Substitutions in a minibinder against a branched-chain amino acid permease

The target is a branched-chain amino acid transport system permease protein from Hyphomicrobiales, or possibly one domain of it. Its site consists mainly of strands and loops bearing arginines, prolines and aromatic side chains.

Target sequence: MLPLEYDRSEDRDIIVRDRFDGFRREYLRTLVNPEVIEEHRQSALGQHSEKLERLLIYFRQRPLEQRYAVRAIEPFRRYQVVRLSGRRGVPPRLVDGAIYTSANDARHGLFLRCIRDLLET

Starting design, a 79-residue minibinder: MSKAEKYDLEKERIEKEGDSMVTQIIKTAEEIANSSESREEKIAKLKFFFEVNREVAGELYPPVVKWVEEKYGLSLGLL

Structure prediction before any mutation:
């Protein structure tokens, strides 16, 4: 049997996807500045600037085991940030000992963790 | 089977599939639903509570919300 022409399209797709992901993260890091961070602190929900919204979309698209969530401990009074396991029946784990007194402050703490992860990868 | 027994069995099923945080979400939701506040205030508080805990509940969010709605005769508009 003659050798068939080897199709490397899967390898090319992987390489292109990896380079796109790398460029996407580099671009997103350029959006991180004090104005975007303060914007999020003032209002973690609602309409956001384009820069902030691009960051939030990226964070929401991460695999579950790389995402954080807010947990309400005591309704309307105490909140914490947890890291999701991505597996049913495996509980989230605490990221630190911080307790927030509002959902907005907890969402901001979660956001700062996502920013840290983006800057460190 | 009584309605109360039906709801208890479904709650046990959800808690068996969940983790300790899902169990706490159900417990707190029941405390809100059983409070002395008006129906409108209970609905507002439950909506807020479930929205905050949505990701912690994960795939169990729909059955937990539905269970609370059915047991307490509430419409939360979350599903």
């Amino acid at each position: 049997m003659l050798p068939l022409e080897y199709d490397r399209s899967e390898d090319r797709d992987i390489i292109v996807r990896d380079r796109f992901d790398g460029f996407r993260r580099e671009y997103l890091r350029t959006l991180v500045n004090p104005e975007v961070i303060e914007e999020h602190r003032q209002s973690a929900l609602g309409q956001h600037s384009e820069k902030l919204e691009r960051l939030l979309i990226y964070f929401r698209q991460r695999p579950l085991e790389q995402r954080y969530a807010v947990r309400a401990i005591e309704p309307f009074r105490r909140y914490q940030v947890v890291r999701l396991s991505g597996r049913r029946g495996v509980p989230p784990r605490l990221v630190d000992g911080a307790i927030y007194t509002s959902a907005n402050d907890a969402r901001h703490g979660l956001f700062l963790r996502c920013i840290r992860d983006l800057l460190e990868t | 089977m009584s309605k109360a027994e039906k709801y208890d069995l479904e709650k046990e099923r959800i808690e068996k599939e969940g983790d300790s945080m899902v169990t706490q979400i159900i417990k707190t939701a029941e405390e809100i639903a059983n409070s002395s506040e008006s129906r409108e205030e209970k609905i507002a508080k439950l909506k807020f509570f479930f929205e905050v805990n949505r990701e912690v509940a994960g795939e169990l969010y729909p059955p937990v919300v539905k269970w609370v709605e059915e047991k307490y005769g509430l419409s939360l508009g979350l599903l």

All structures here are computer models of the binder with its target, so every outcome is predicted rather than measured. Each variant makes substitutions in the binder, starting from the best design so far.

1. Q: Val56Ala + Glu59Ala shortens a valine resting on target Arg71 and a glutamate salt-bridged to target Arg88. Does predicted binding get worse or better?
A: Much worse, most likely. No reliable binding arrangement emerges. Losing either the packing or the charge pair could be responsible.

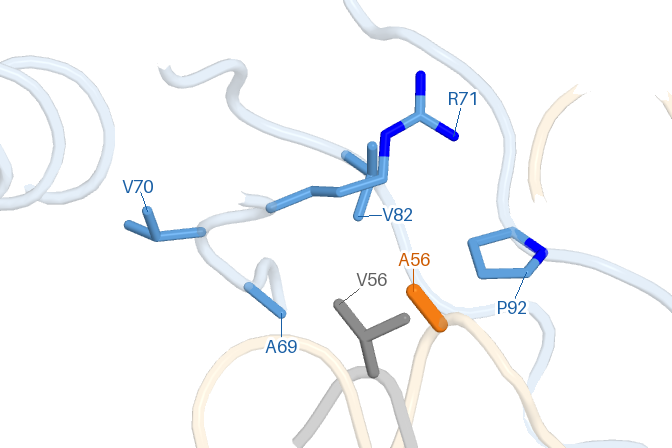
Val56Ala, with the old side chain gray, the new one orange, and target residues including Val70, Arg71 and Pro92 blue. Throughout, dashed lines are the polar contacts of just the one model drawn; the text follows the consensus of the predictions, so the two can differ.

2. Q: Val52Lys replaces a helix 3 valine lying against target Ala72 and Tyr79. Is it a predicted improvement over the best design so far?
A: No, it is a large step backward, and the binder's placement becomes uncertain. A long, charged side chain probably suits this nonpolar contact poorly.

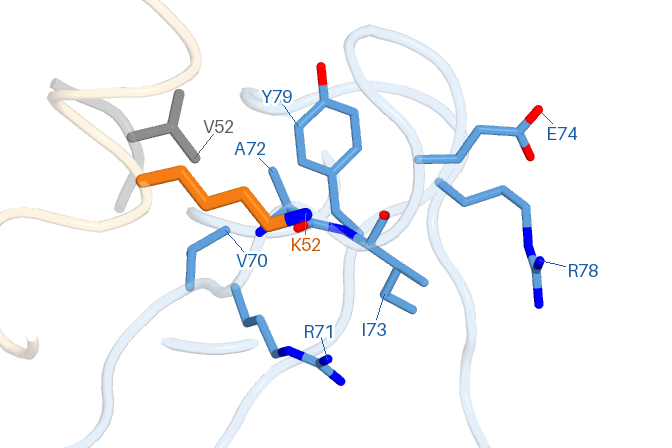
Val52Lys overlaid on the earlier pose, near target Val70, Ala72 and Tyr79.

3. Q: Glu17Leu + Lys45Val replaces a glutamate paired with target Arg88 and a lysine touching target Phe76. In the model, does the complex tighten or loosen?
A: It loosens greatly, with no dependable fit. Leucine cannot form the salt bridge and valine lacks lysine's reach, so either may contribute.

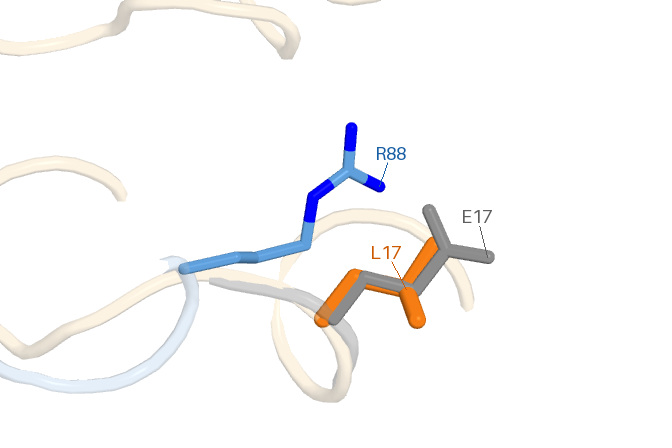
Glu17Leu overlaid on the earlier pose, near target Arg88.

4. Q: Trp67Leu changes a helix 4 residue that has no consistent contact with the target. Does it weaken predicted binding?
A: No, it strengthens it greatly, and Trp67Leu is carried forward. The leucine also lacks a consistent contact. Binder Asp19 gains target Val90, while binder Thr28 and Glu59 lose their packing against target Pro75 and Arg88, respectively. These shifts do not explain the gain; the binder's own helices may settle differently.

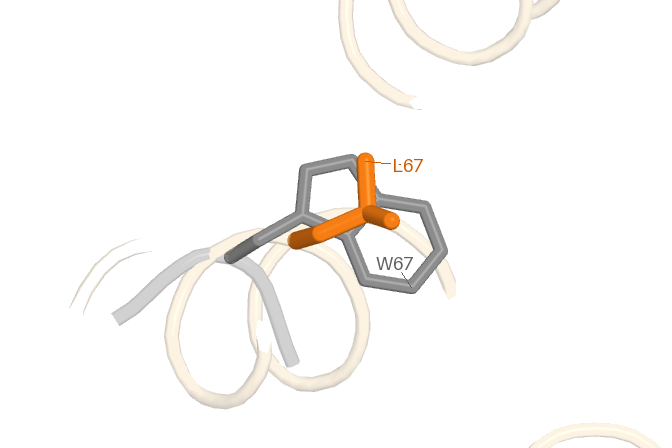
Trp67Leu, with no target residue near enough to draw.

5. Q: Phe49Val removes a helix 3 ring that sits against target Ala72 and Pro75. Is this variant predicted to bind worse than the best design so far?
A: Yes, far worse. The model cannot place the binder with confidence. Valine is also nonpolar, but probably too small to span both target residues.

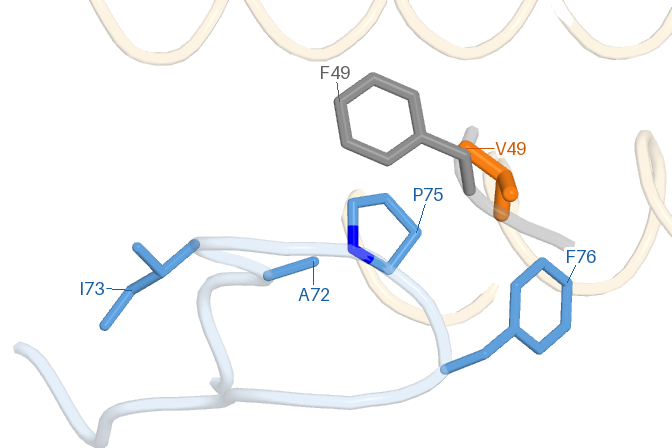
Phe49Val beside target Ala72, Ile73, Pro75 and Phe76.

6. Q: Gln24Glu + Phe48Glu replaces a glutamine grazing target Arg71 and a ring contacting target Phe76 and Tyr79. Is binding expected to get worse or better?
A: Much better, most likely, and both substitutions are carried forward. Binder Glu24 still only grazes Arg71. Binder Glu48 lies against target Pro75 and Phe76 and hydrogen-bonds to Tyr79, while binder Lys45 gains Pro75. The hydrogen bond is a plausible cause, though neither substitution is tested alone.

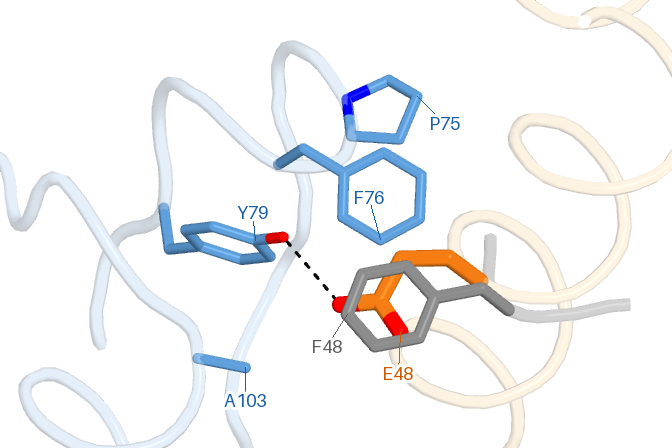
Phe48Glu beside target Pro75, Phe76 and Tyr79.

7. Q: Glu55Gln neutralizes a helix 3 glutamate salt-bridged to target Arg67. Does it improve predicted binding?
A: No, it is on par and is not kept. The glutamine only brushes target Tyr68, Ala69 and Leu84, suggesting that the lost salt bridge contributes little.

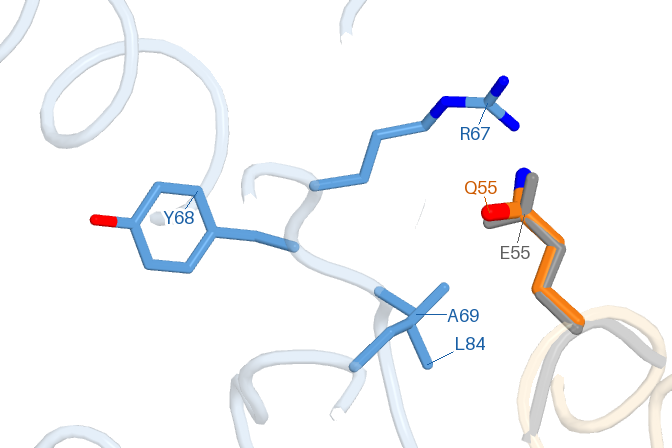
Glu55Gln beside target Arg67, Tyr68, Ala69 and Leu84.

8. Q: Glu48Leu replaces the glutamate that touches target Pro75 and Phe76 and hydrogen-bonds to Tyr79. Does the modelled complex tighten or loosen?
A: It loosens. Leucine retains only Phe76, and binder Lys45 loses Pro75. Nonpolar bulk apparently cannot stand in for a polar group that reaches the tyrosine.

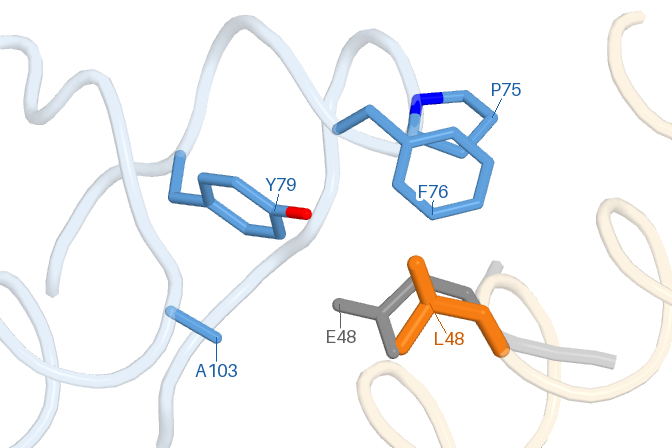
Glu48Leu beside target Pro75, Phe76 and Tyr79.

9. Q: Asp19Tyr enlarges a loop residue lying along target Gly89, Val90 and Pro91. Does it weaken computed binding?
A: No, binding looks unaffected, and Asp19 stays. Tyrosine covers target Val90, Pro91 and Pro92, and binder Glu24 forms a salt bridge with target Arg71. This loop contact seems to have room for a ring without needing one.

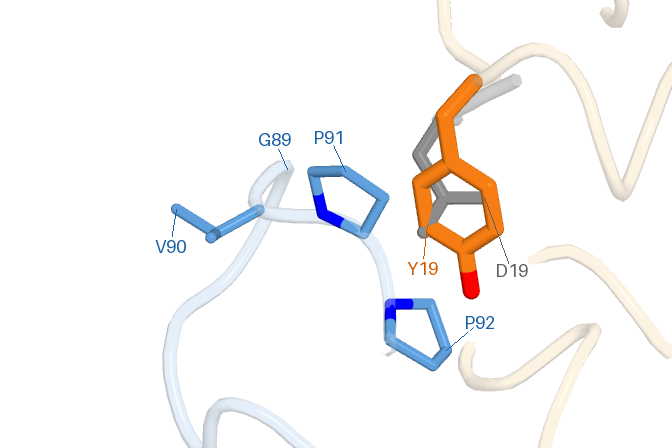
Asp19Tyr beside target Gly89, Val90, Pro91 and Pro92.

10. Q: Glu55Arg + Glu59Asn replaces the glutamates paired with target Arg67 and Arg88, respectively. Is predicted binding worse than for the best design so far?
A: No, it is equivalent, and neither substitution is kept. The new arginine skims target Ala69 and Leu84, and the asparagine hardly reaches Arg88. Both salt bridges appear dispensable, perhaps because water competes for such charges.

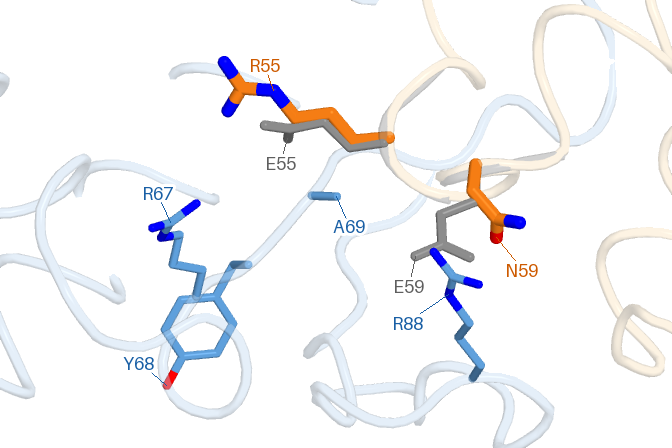
Glu55Arg + Glu59Asn beside target Arg67, Ala69 and Arg88.

11. Q: Asn53Val changes a helix 3 asparagine that rests on target Ala72 and hydrogen-bonds to its backbone. Does modelled binding get worse or better?
A: Much worse, most likely. No convincing complex forms, probably because valine's side chain cannot supply that hydrogen bond.

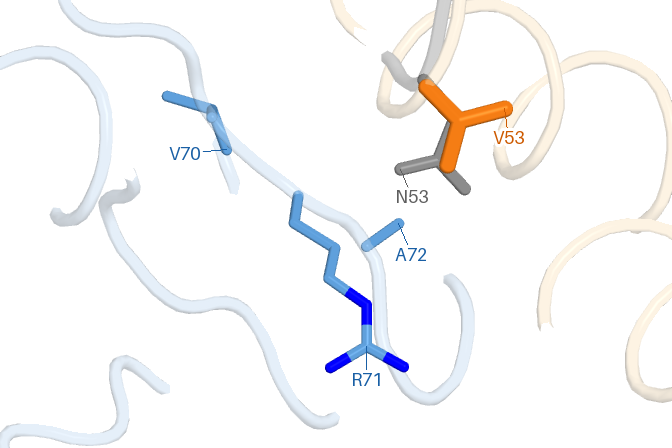
Asn53Val overlaid on the earlier pose, near target Val70, Arg71 and Ala72.

12. Q: Asp19Ser puts a small, neutral residue where aspartate meets target Gly89, Val90 and Pro91. Is it a predicted improvement?
A: No, it is on par, so Asp19 remains. Serine keeps those contacts, and binder Glu24 pairs with target Arg71. The aspartate's charge seems unnecessary.

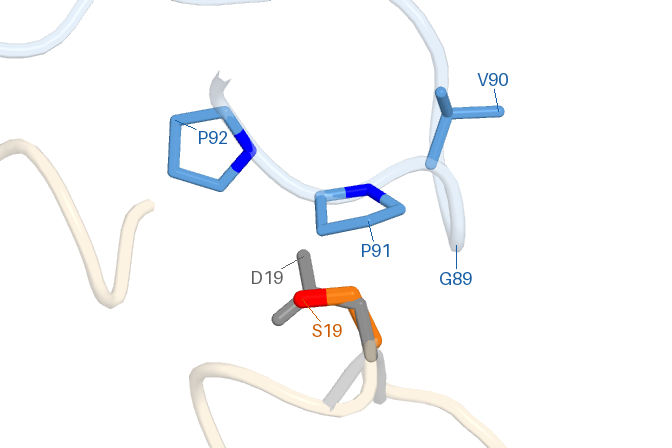
Asp19Ser beside target Gly89, Val90 and Pro91.

13. Q: Asp19Phe + Glu48Met alters the loop contact with target Gly89 through Pro91 and the helix contact with target Pro75, Phe76 and Tyr79. In the model, does the complex tighten or loosen?
A: It loosens greatly. Phenylalanine covers target Val90 through Pro92, while methionine keeps only Phe76. Target Pro75 gains binder Thr28 and loses binder Lys45. The missing hydrogen bond to Tyr79 probably matters, though phenylalanine may add to the cost.

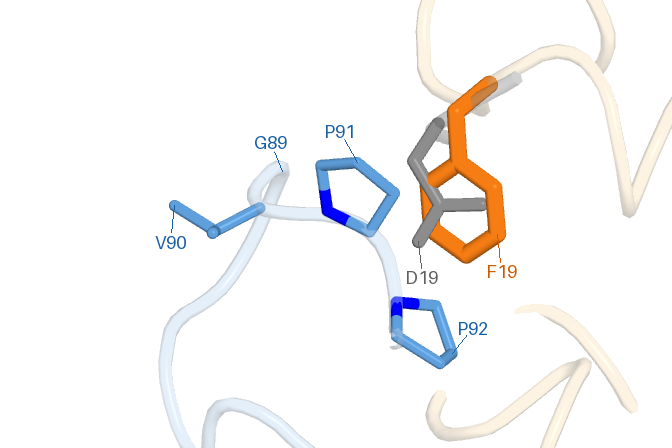
Asp19Phe beside target Val90, Pro91 and Pro92.

14. Q: Asn53Trp + Glu59His replaces the hydrogen-bond partner of target Ala72 and the salt-bridge partner of target Arg88. Does it weaken predicted binding?
A: Yes, severely, leaving no trustworthy placement. Variants 10 and 11 make tryptophan the likelier cause, since its bulky ring would struggle to mimic asparagine's backbone contact.

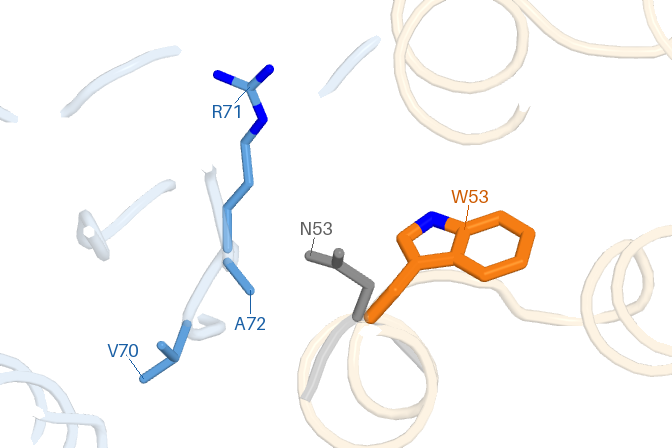
Asn53Trp overlaid on the earlier pose, near target Val70, Arg71 and Ala72.

15. Q: Thr28Tyr enlarges a helix 2 residue in faint contact with target Ile73. Is this variant expected to bind worse than the best design so far?
A: Yes, far worse. Tyrosine lies against target Ile73 and Pro75 and hydrogen-bonds to the Ile73 backbone. Binder Glu24 pairs with target Arg71, and binder Ile32 reaches target Phe76. However, binder Asp19 loses target Gly89 and Val90, and binder Lys45 loses Pro75. The ring may make its contacts by pushing the wider interface out of position.

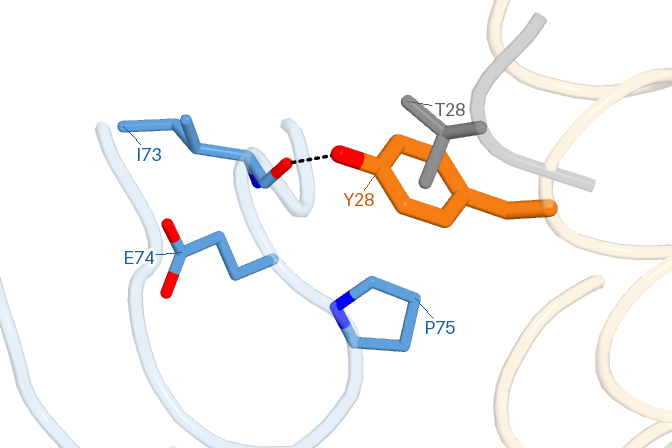
Thr28Tyr beside target Ile73, Glu74 and Pro75.

16. Q: Lys45Phe + Glu48Arg changes residues that both touch target Pro75 and Phe76, with the glutamate also bonding to Tyr79. Does predicted binding get worse or better?
A: Much worse, most likely, with no well-defined fit. Crowding or the charge reversal could be responsible; this variant cannot separate them.

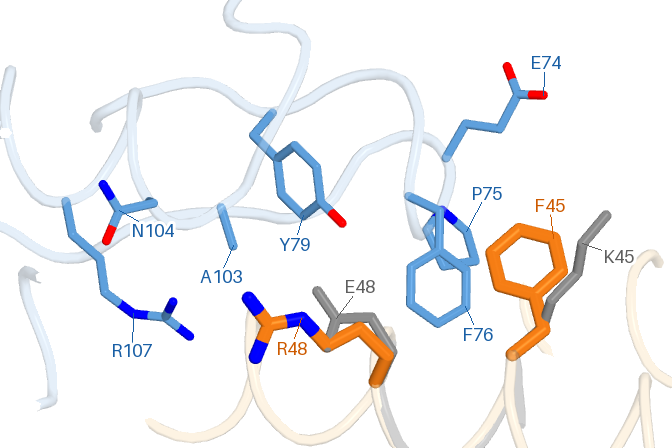
Lys45Phe + Glu48Arg overlaid on the earlier pose, near target Pro75, Phe76, Tyr79 and Arg107.

17. Q: Ala44Trp + Asn53Arg replaces a helix 3 alanine grazing target Phe76 and the asparagine bonded to target Ala72. Does it improve computed binding?
A: No, it is a large step backward, and the binder's position is unresolved. Losing the backbone hydrogen bond is again a likely reason, although tryptophan could also crowd Phe76.

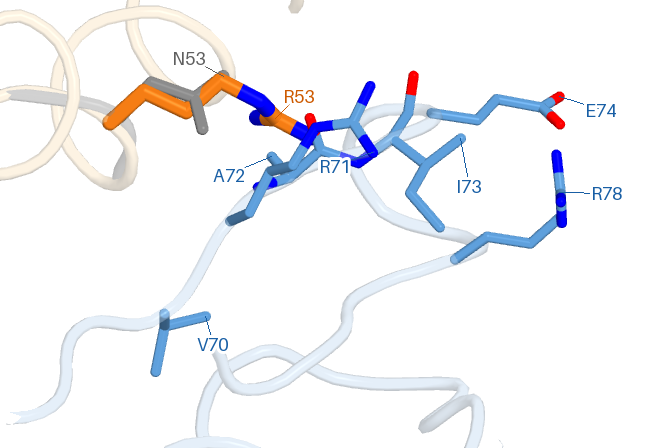
Asn53Arg overlaid on the earlier pose, near target Arg71, Ala72 and Ile73.

18. Q: Glu48His + Glu55Leu replaces one glutamate contacting target Pro75, Phe76 and Tyr79 and another paired with target Arg67. Does the modelled complex tighten or loosen?
A: Neither; it holds about as well, and the pair is not kept. Histidine lies against the same residues and preserves the hydrogen bond to Tyr79, which may explain the tolerance. Leucine meets target Ala69, and binder Lys45 loses Pro75.

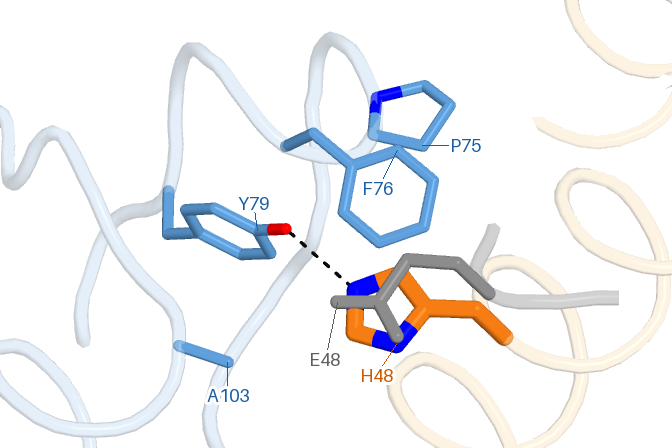
Glu48His beside target Pro75, Phe76 and Tyr79.

19. Q: Asp19Phe + Glu48Ser replaces the aspartate along target Gly89 through Pro91 and the glutamate at target Pro75, Phe76 and Tyr79. Does it weaken predicted binding?
A: Yes, it does. Phenylalanine touches target Pro91 and Pro92, and serine only Phe76. Binder Glu24 pairs with target Arg71, while binder Lys45 loses Pro75. Serine is probably too short to reach Tyr79, though a cost from phenylalanine remains possible.

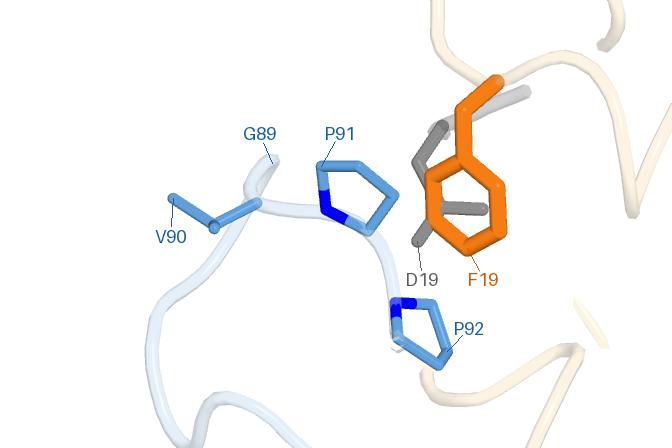
Asp19Phe beside target Gly89, Val90, Pro91 and Pro92.

The best design overall is variant 6, which carries Gln24Glu + Phe48Glu + Trp67Leu. It is predicted to bind far better than the starting design, with a confidently modelled interface.

Final sequence: MSKAEKYDLEKERIEKEGDSMVTEIIKTAEEIANSSESREEKIAKLKEFFEVNREVAGELYPPVVKLVEEKYGLSLGLL

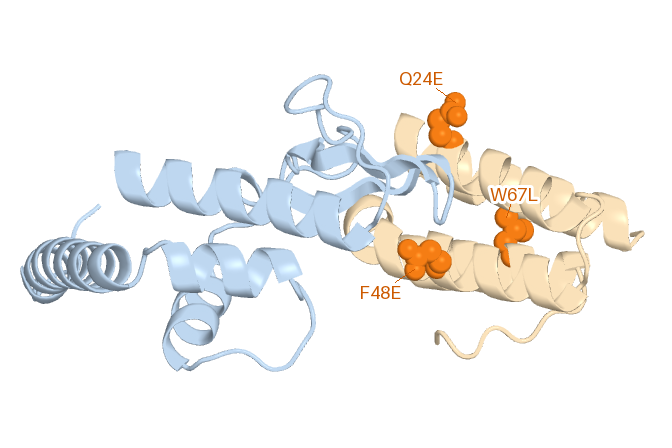
The final complex, with the target pale blue, the binder pale orange and side chains that differ from the start as orange spheres.

The predictions favor an interface carried by binder helix 3, lying against the target from Val70 to Tyr79. They favor a large nonpolar residue at binder Phe49, a compact nonpolar one at Val52, and Asn53 to hydrogen-bond to the backbone of target Ala72. Binder position 48 does best with a polar side chain that reaches target Tyr79, as glutamate and histidine do. Binder Lys45 and Val56 look worth keeping, although neither is changed alone. Away from the interface, leucine is strongly favored over tryptophan at binder position 67.

The models are more lenient at binder position 19, which accepts aspartate, serine or tyrosine, and at positions 55 and 59, whose salt bridges appear optional. The binder changes they disfavor are replacing Asn53, shrinking Phe49, putting lysine at 52 or tyrosine at 28, and giving up the hydrogen bond from position 48.